# Reviewing a helical minibinder against a Chloroflexota response regulator

The site on this target, a response regulator transcription factor from Chloroflexota, posed a problem of mixed chemistry. Its helices and loops presented leucine, valine and phenylalanine side chains among acidic, basic and polar ones. A binder had to cover the nonpolar surface without burying the neighboring charges and hydrogen-bonding groups unpartnered.

Target sequence, possibly one domain of the protein: MAKILIVDDDVHVTTLLKRFLSSEGYEVTAINQSSKAIQTANSIQPDLIILDLMMPQPDGFKVCRMLREDPNYTKTPILIITALDDSNSRANVFGANDYLTKPFNLDELVARISALLDA

Starting binder, 73 residues: SEEEEEEDEDERRERRRIYQMLISLAFLFKQTGDVSAFIKFARRVKKEVGKGGDDPLDPLFALLPRVIKKLKQ

All structures and binding effects here were computed rather than measured, and may be mistaken.

In the starting model, the binder's first helix laid Y19, L22, I23 and F27 across the nonpolar surface. Binder R16 paired with target E24 and D107, and binder Q20 hydrogen-bonded to the target backbone. The binder's third helix contributed P59 and L63. Each candidate was made from, and compared with, the best design so far, and its mutations were carried forward only if it improved on that design.

## F27N, L57E and L63I

With F27N, L57E and L63I, binding was expected to decrease relative to the starting design. Binder F27 had rested against target V13, K102, P103 and F104, and binder L63 against target H12, T15 and L16. The candidate could not be placed reliably. Trading an aromatic ring for a small amide plausibly cost nonpolar coverage, although that mutation was not tested alone.

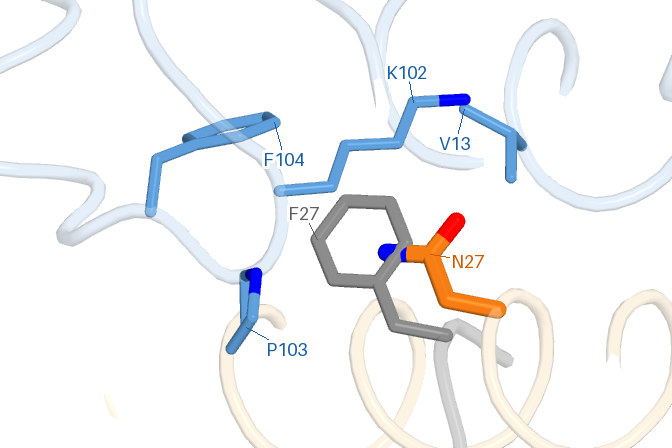
Binder F27N beside target V13, K102, P103 and F104, with the old side chain in gray, the new in orange and target residues in blue. Here and below, any dashes link polar atoms that lie close in one sampled model; the discussion ignores those that don't recur across predictions.

## R12K, F27M and L57I

Carrying R12K, F27M and L57I, the binder was predicted to attach about as firmly as before. Methionine reached the same target residues as binder F27, suggesting that a flexible nonpolar chain could cover that patch in this setting. Binder K12 and I57 only grazed the target, and binder R15 lost touch with target S23.

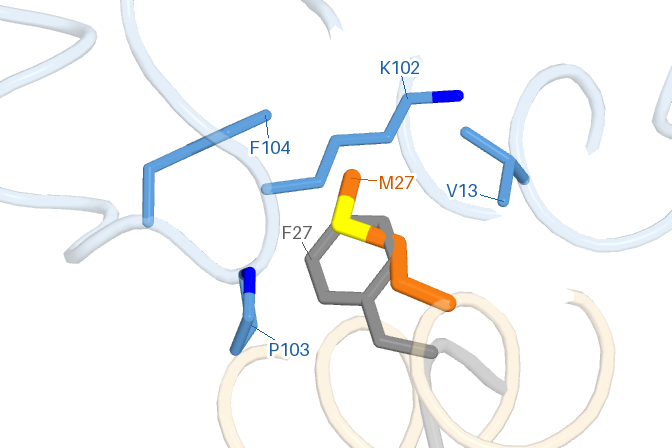
Binder F27M with target V13, K102, P103 and F104.

## Y19M, Q20P and L63I

Mutated by Y19M, Q20P and L63I, the binder was expected to bind less strongly. No dependable complex emerged. Binder Y19 had covered target L16, R19 and F20, while binder Q20 had hydrogen-bonded to the backbone of target F104 and L106. Proline cannot make those bonds and tends to disrupt helices, making it a likely contributor.

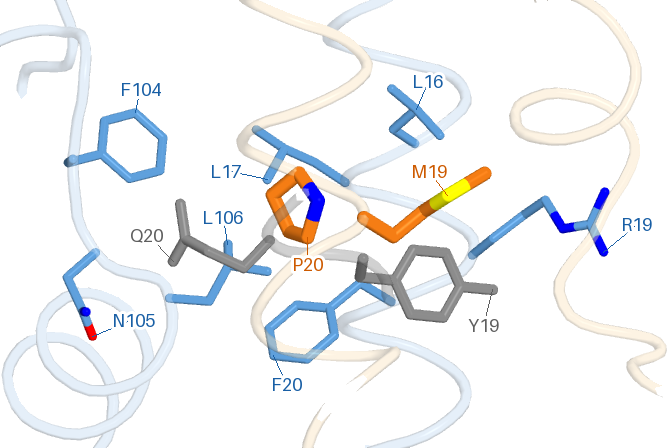
Binder Q20P and Y19M, laid onto the earlier design's pose, near target L16, R19, F20, F104 and L106.

## D55E, L57Y and L63D

When D55E, L57Y and L63D were tried, modelled binding held steady. None of the new side chains engaged the target consistently. Binder L63's contacts with target H12, T15 and L16 disappeared without a net penalty, hinting that they had contributed little. The starting design remained the best so far.

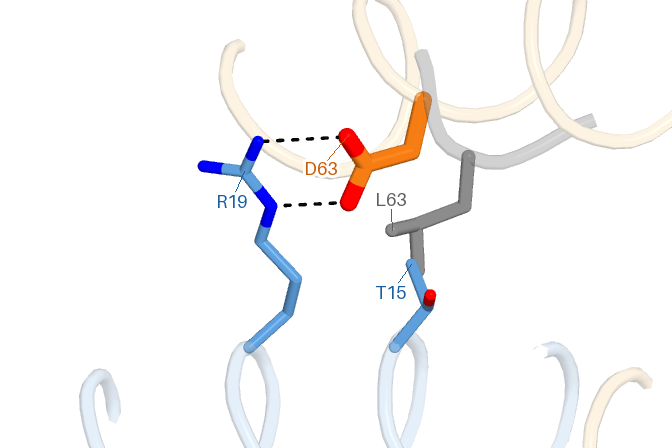
Binder L63D near target T15 and R19, with the old binder laid onto the new pose.

## L22M, A26I and G52L

The predicted verdict on L22M, A26I and G52L was stabilizing for binding, and all three were kept. Binder A26 had only brushed target H12 and L16, whereas the larger isoleucine settled against H12. Binder M22 preserved the contact with target L16, which binder L60 now joined, while L52 stayed off the interface. Better nonpolar filling may have outweighed the loss of a salt bridge between binder K30 and target D9.

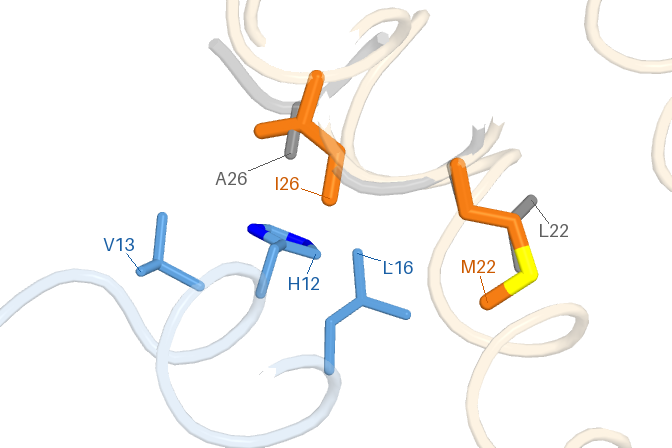
Binder A26I and L22M with target H12, V13 and L16.

## R16Y, I26A and L63I

The computed outcome for R16Y, I26A and L63I, against the best design so far, was a loss. The binding mode became uncertain. Tyrosine lacked the charge behind binder R16's salt bridges to target E24 and D107, and alanine removed the bulk just added against target H12. Either could have hurt.

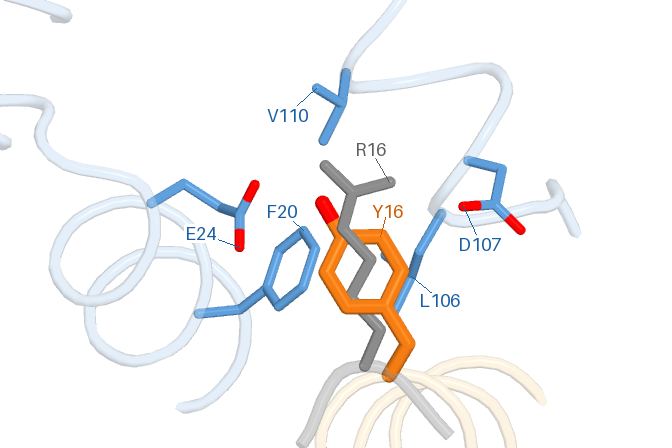
Binder R16Y among target F20, E24, L106, D107 and V110.

## P65V, I68M and L71A

With P65V, I68M and L71A, binding was expected to increase, and this candidate became the best design so far. None of these third-helix positions held a lasting target contact before or after, so contacts did not explain the gain. Removing a proline may have steadied the helix.

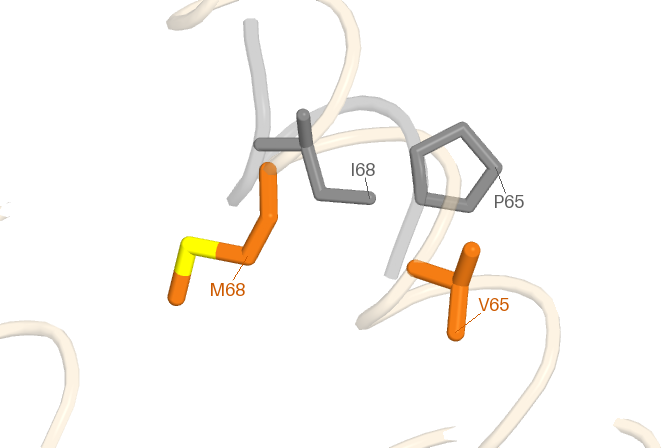
Binder P65V and I68M, with no target residue close enough to draw.

## R15E, R16M and F27M

Carrying R15E, R16M and F27M, the binder was predicted to attach far less firmly. Binder R15 had been hydrogen-bonding to target S23, and binder R16 pairing with target E24 and D107. No trustworthy structure showed what replaced them. Removing two positive charges and adding a negative one near those acids was a plausible cause, though losing the F27 ring could also have mattered.

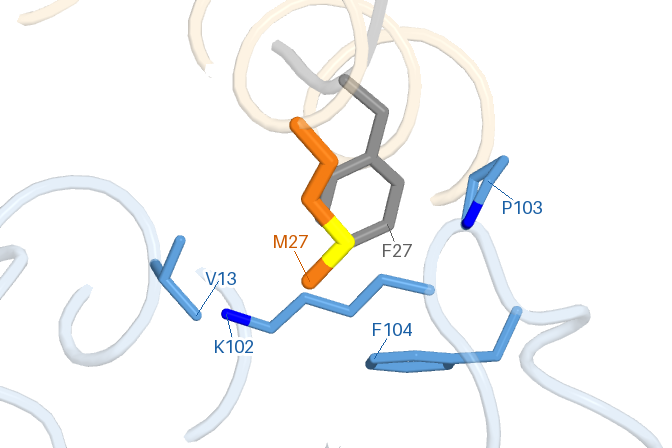
Binder F27M near target V13, K102, P103 and F104.

## V67S and K72H

Mutated by V67S and K72H, the binder was expected to bind more strongly, and both mutations went forward. Binder V67 had made no regular contact, but serine offered a hydroxyl that hydrogen-bonded to target H12. Binder I26, L64 and M68 gained contacts with target L16, T15 and H12, respectively, while binder R15 let go of target S23. Binder H72 stayed off the interface, making serine the likelier, though unproven, contributor.

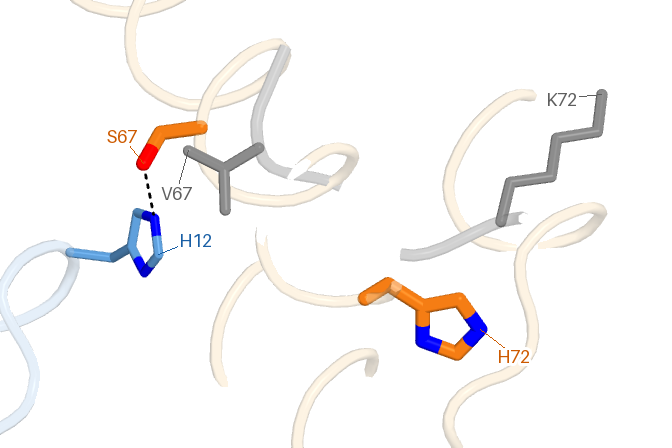
Binder V67S and K72H with target H12.

## R12K, R15E and F27L

When R12K, R15E and F27L were tried, modelled binding dropped. Binder L27 still met target K102, P103 and F104, and binder positions 12 and 15 remained marginal. Binder L64 left target T15, while binder K30 reached target D10. These shifts explained little; leucine's smaller surface or the added negative charge may have been responsible.

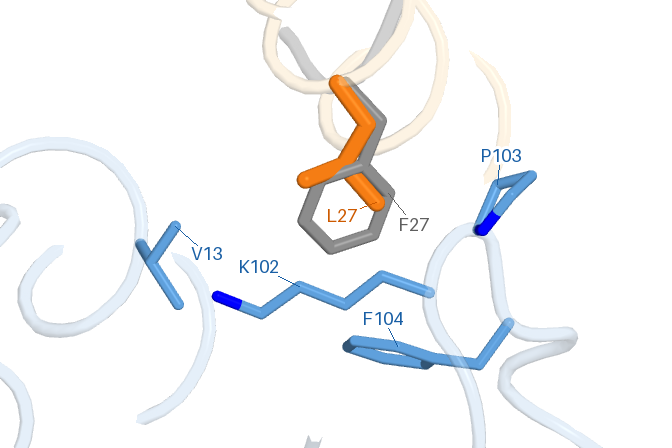
Binder F27L with target V13, K102, P103 and F104.

## F27M and L64K

The predicted verdict on F27M and L64K was strongly destabilizing for binding. Binder L64 had lain against target H12, T15 and L16, but lysine kept only H12. Binder Y19 and I26 also lost target L16, although binder L57 reached it. Methionine retained F27's partners and had appeared in a neutral candidate earlier, so suspicion fell mainly on placing a charge beside nonpolar target L16.

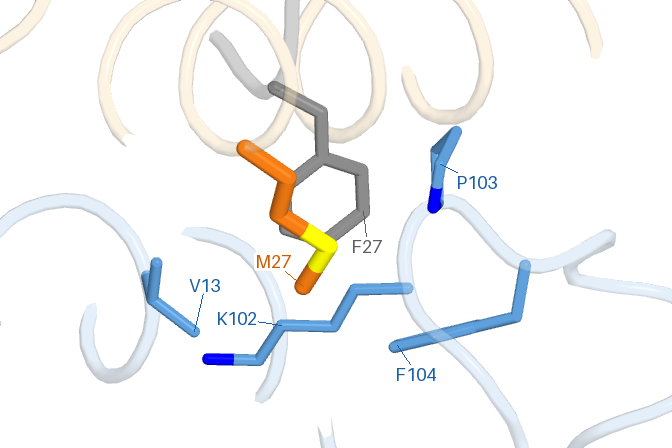
Binder F27M beside target V13, K102, P103 and F104.

## R16Q, F27Q and S67Y

The computed outcome for R16Q, F27Q and S67Y was a large loss. The complex could not be modelled with confidence. The glutamines removed the charge facing target E24 and D107 and the ring facing target K102, P103 and F104, while tyrosine may have been too bulky beside target H12. Their shares could not be separated.

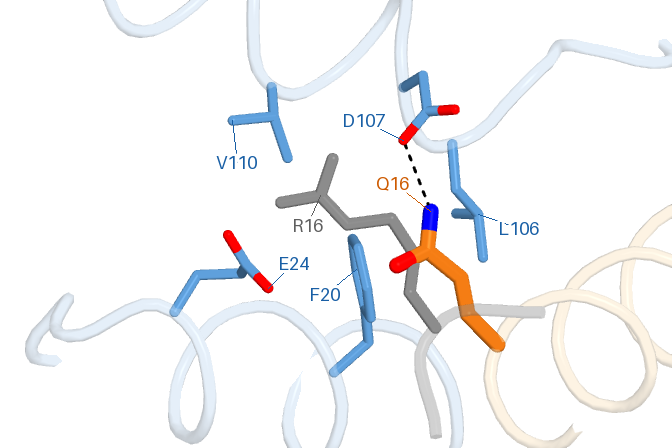
Binder R16Q among target F20, E24, L106, D107 and V110.

## Q20L, L60Q and L64I

With Q20L, L60Q and L64I, binding was expected to decrease sharply. Leucine could not reproduce binder Q20's hydrogen bonds to the backbone of target F104 and L106. The other mutations altered side chains that had met target R19 and the H12, T15 and L16 surface. Without a reliable placement, the lost hydrogen bonds remained only a likely explanation.

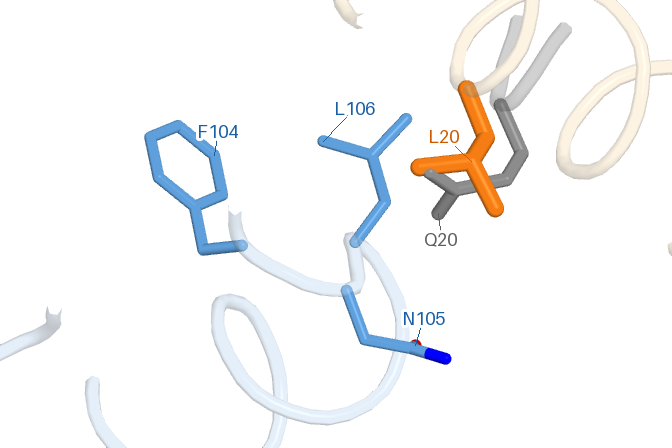
Binder Q20L with target F104, N105 and L106.

## Y19I

Carrying Y19I alone, the binder was predicted to attach less firmly. Tyrosine had spanned target L16, R19 and F20; isoleucine kept only F20 of these and reached target L106 instead. Binder I26 also lost target L16, and binder K30 approached the like-charged target K102. This isolated mutation suggested that a long, flat ring suited the target helix better than a short, branched chain.

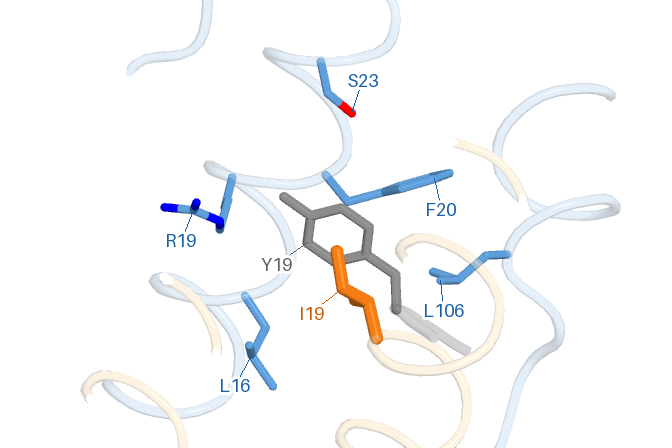
Binder Y19I with target L16, R19, F20, S23 and L106.

## R12V, R16N and L60E

Mutated by R12V, R16N and L60E, the binder was expected to bind less strongly. Binder N16 still touched target F20 and hydrogen-bonded to target E24, but arginine's salt bridges were gone. Binder V12 made no lasting contact. Binder E60 formed a new salt bridge with target R19, apparently too little to offset the other changes.

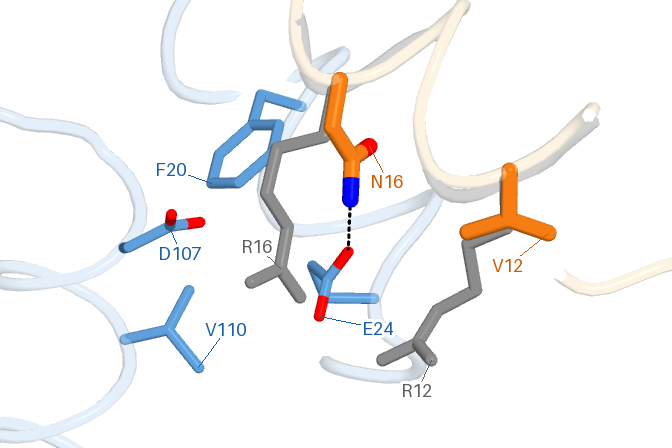
Binder R16N and R12V near target F20, E24, D107 and V110.

## L60F

When L60F was tried, modelled binding rose, and the mutation was kept. Leucine had touched only target R19, whereas phenylalanine extended across target T15, L16 and R19. Binder I23 also gained target L17 and F104, and binder L57 reached target R19, although binder L64 left target T15. The gain belonged to this one mutation, probably because the broader ring covered more of the target helix.

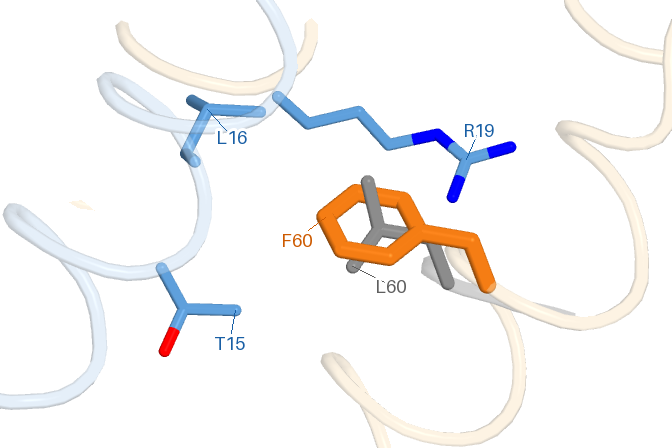
Binder L60F with target T15, L16 and R19.

## Q20V, F27I and S67H

The predicted verdict on Q20V, F27I and S67H was strongly destabilizing for binding. No credible arrangement was found. Valine could not keep binder Q20's hydrogen bond to the target L106 backbone, isoleucine removed the ring against the target loop, and histidine may have fitted poorly beside target H12. Two new beta-branched residues could also have weakened the binder's first helix.

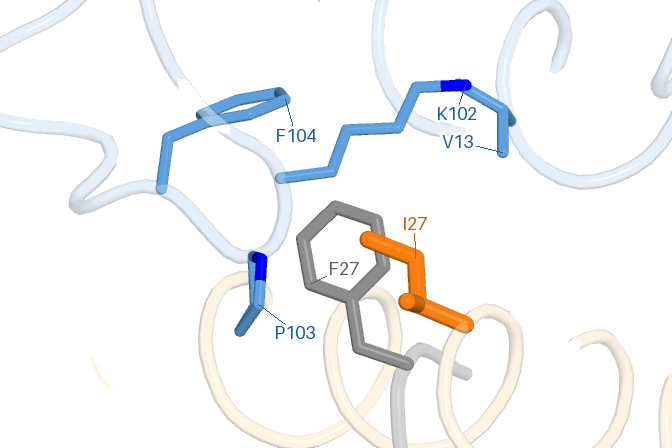
Binder F27I with target V13, K102, P103 and F104.

## I23L, L28E and S36E

The computed outcome for I23L, L28E and S36E was a gain, and all three were retained. Binder L23 kept isoleucine's contacts with target L16, F104 and L106 but lost target L17, and neither glutamate engaged the target. Contacts therefore did not account for the improvement. Leucine's greater helix preference or a more polar binder surface might have helped.

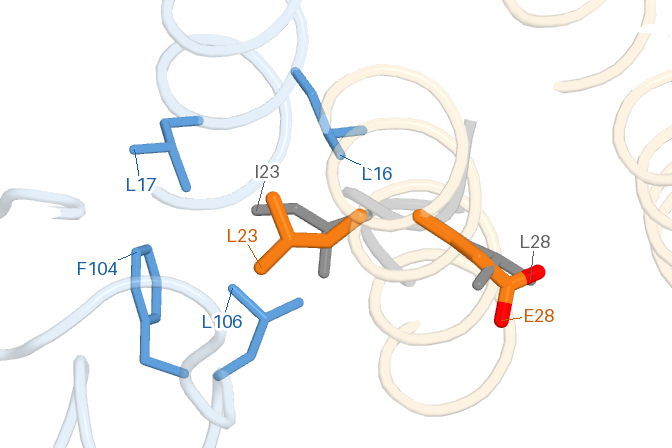
Binder I23L and L28E with target L16, L17, F104 and L106.

## Y19T, G50I and S67D

With Y19T, G50I and S67D, binding was expected to decrease greatly. Binder T19 touched target L16 and L106 but gave up target R19 and F20. Binder D67 still hydrogen-bonded to target H12, and binder I50 stayed off the interface. Binder I26, F60 and M68 lost target L16, R19 and H12, respectively, and binder R15 approached the like-charged target R19. Losing the tyrosine probably contributed, as it had in Y19I.

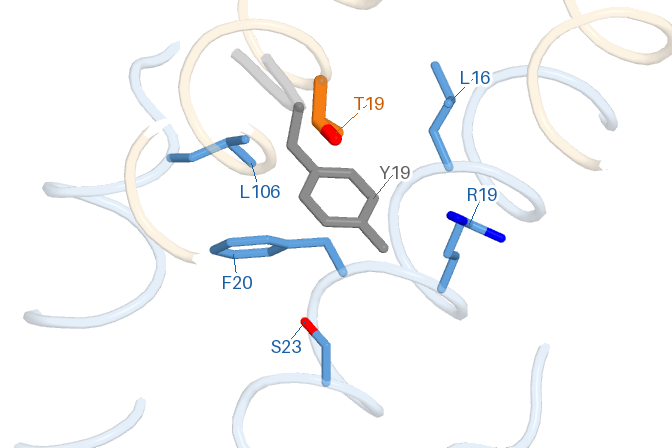
Binder Y19T with target L16, R19, F20, S23 and L106.

## The accumulated mutations

The best design overall was the candidate that added I23L, L28E and S36E to the earlier L22M, A26I, G52L, P65V, I68M, L71A, V67S, K72H and L60F. It was predicted to bind far better than the starting design, with a confidently modelled interface.

Final sequence: SEEEEEEDEDERRERRRIYQMMLSLIFEFKQTGDVEAFIKFARRVKKEVGKLGDDPLDPFFALLVRSMKKAHQ

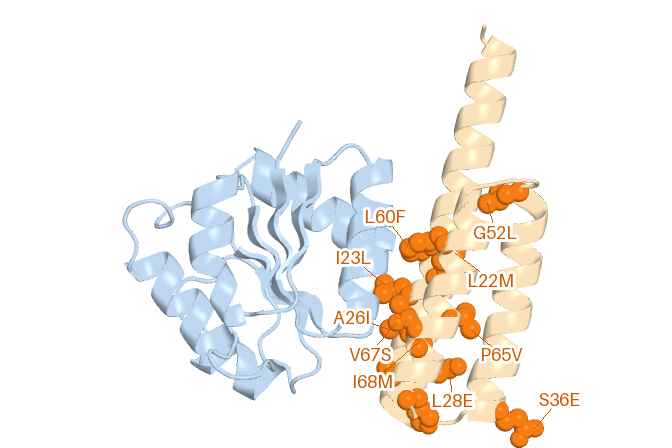
The whole final complex, with the target in pale blue, the binder in pale orange and side chains that differ from the start as orange spheres.

## What the predictions favored

The predictions favored nonpolar coverage centered on target L16, supplied by binder Y19, M22, L23, I26 and F60. The clearest evidence supported aromatic rings at binder positions 19 and 60, where single mutations favored tyrosine over isoleucine and phenylalanine over leucine. Phenylalanine remained the safest choice at binder position 27, against target K102, P103 and F104, although methionine was tolerated in one combination.

Around that center, the favored designs matched polar groups: binder R16 with target E24 and D107, binder Q20 with the target L106 backbone, and the small binder S67 with target H12. These preferences rested on combined mutations and were less certain.

The predictions argued against shrinking binder Y19, removing the charge of R16 or the amide of Q20, making position 27 polar, or putting lysine at position 64. Some gains came with no new target contacts, so residues supporting the binder's own helices also appeared worth attention.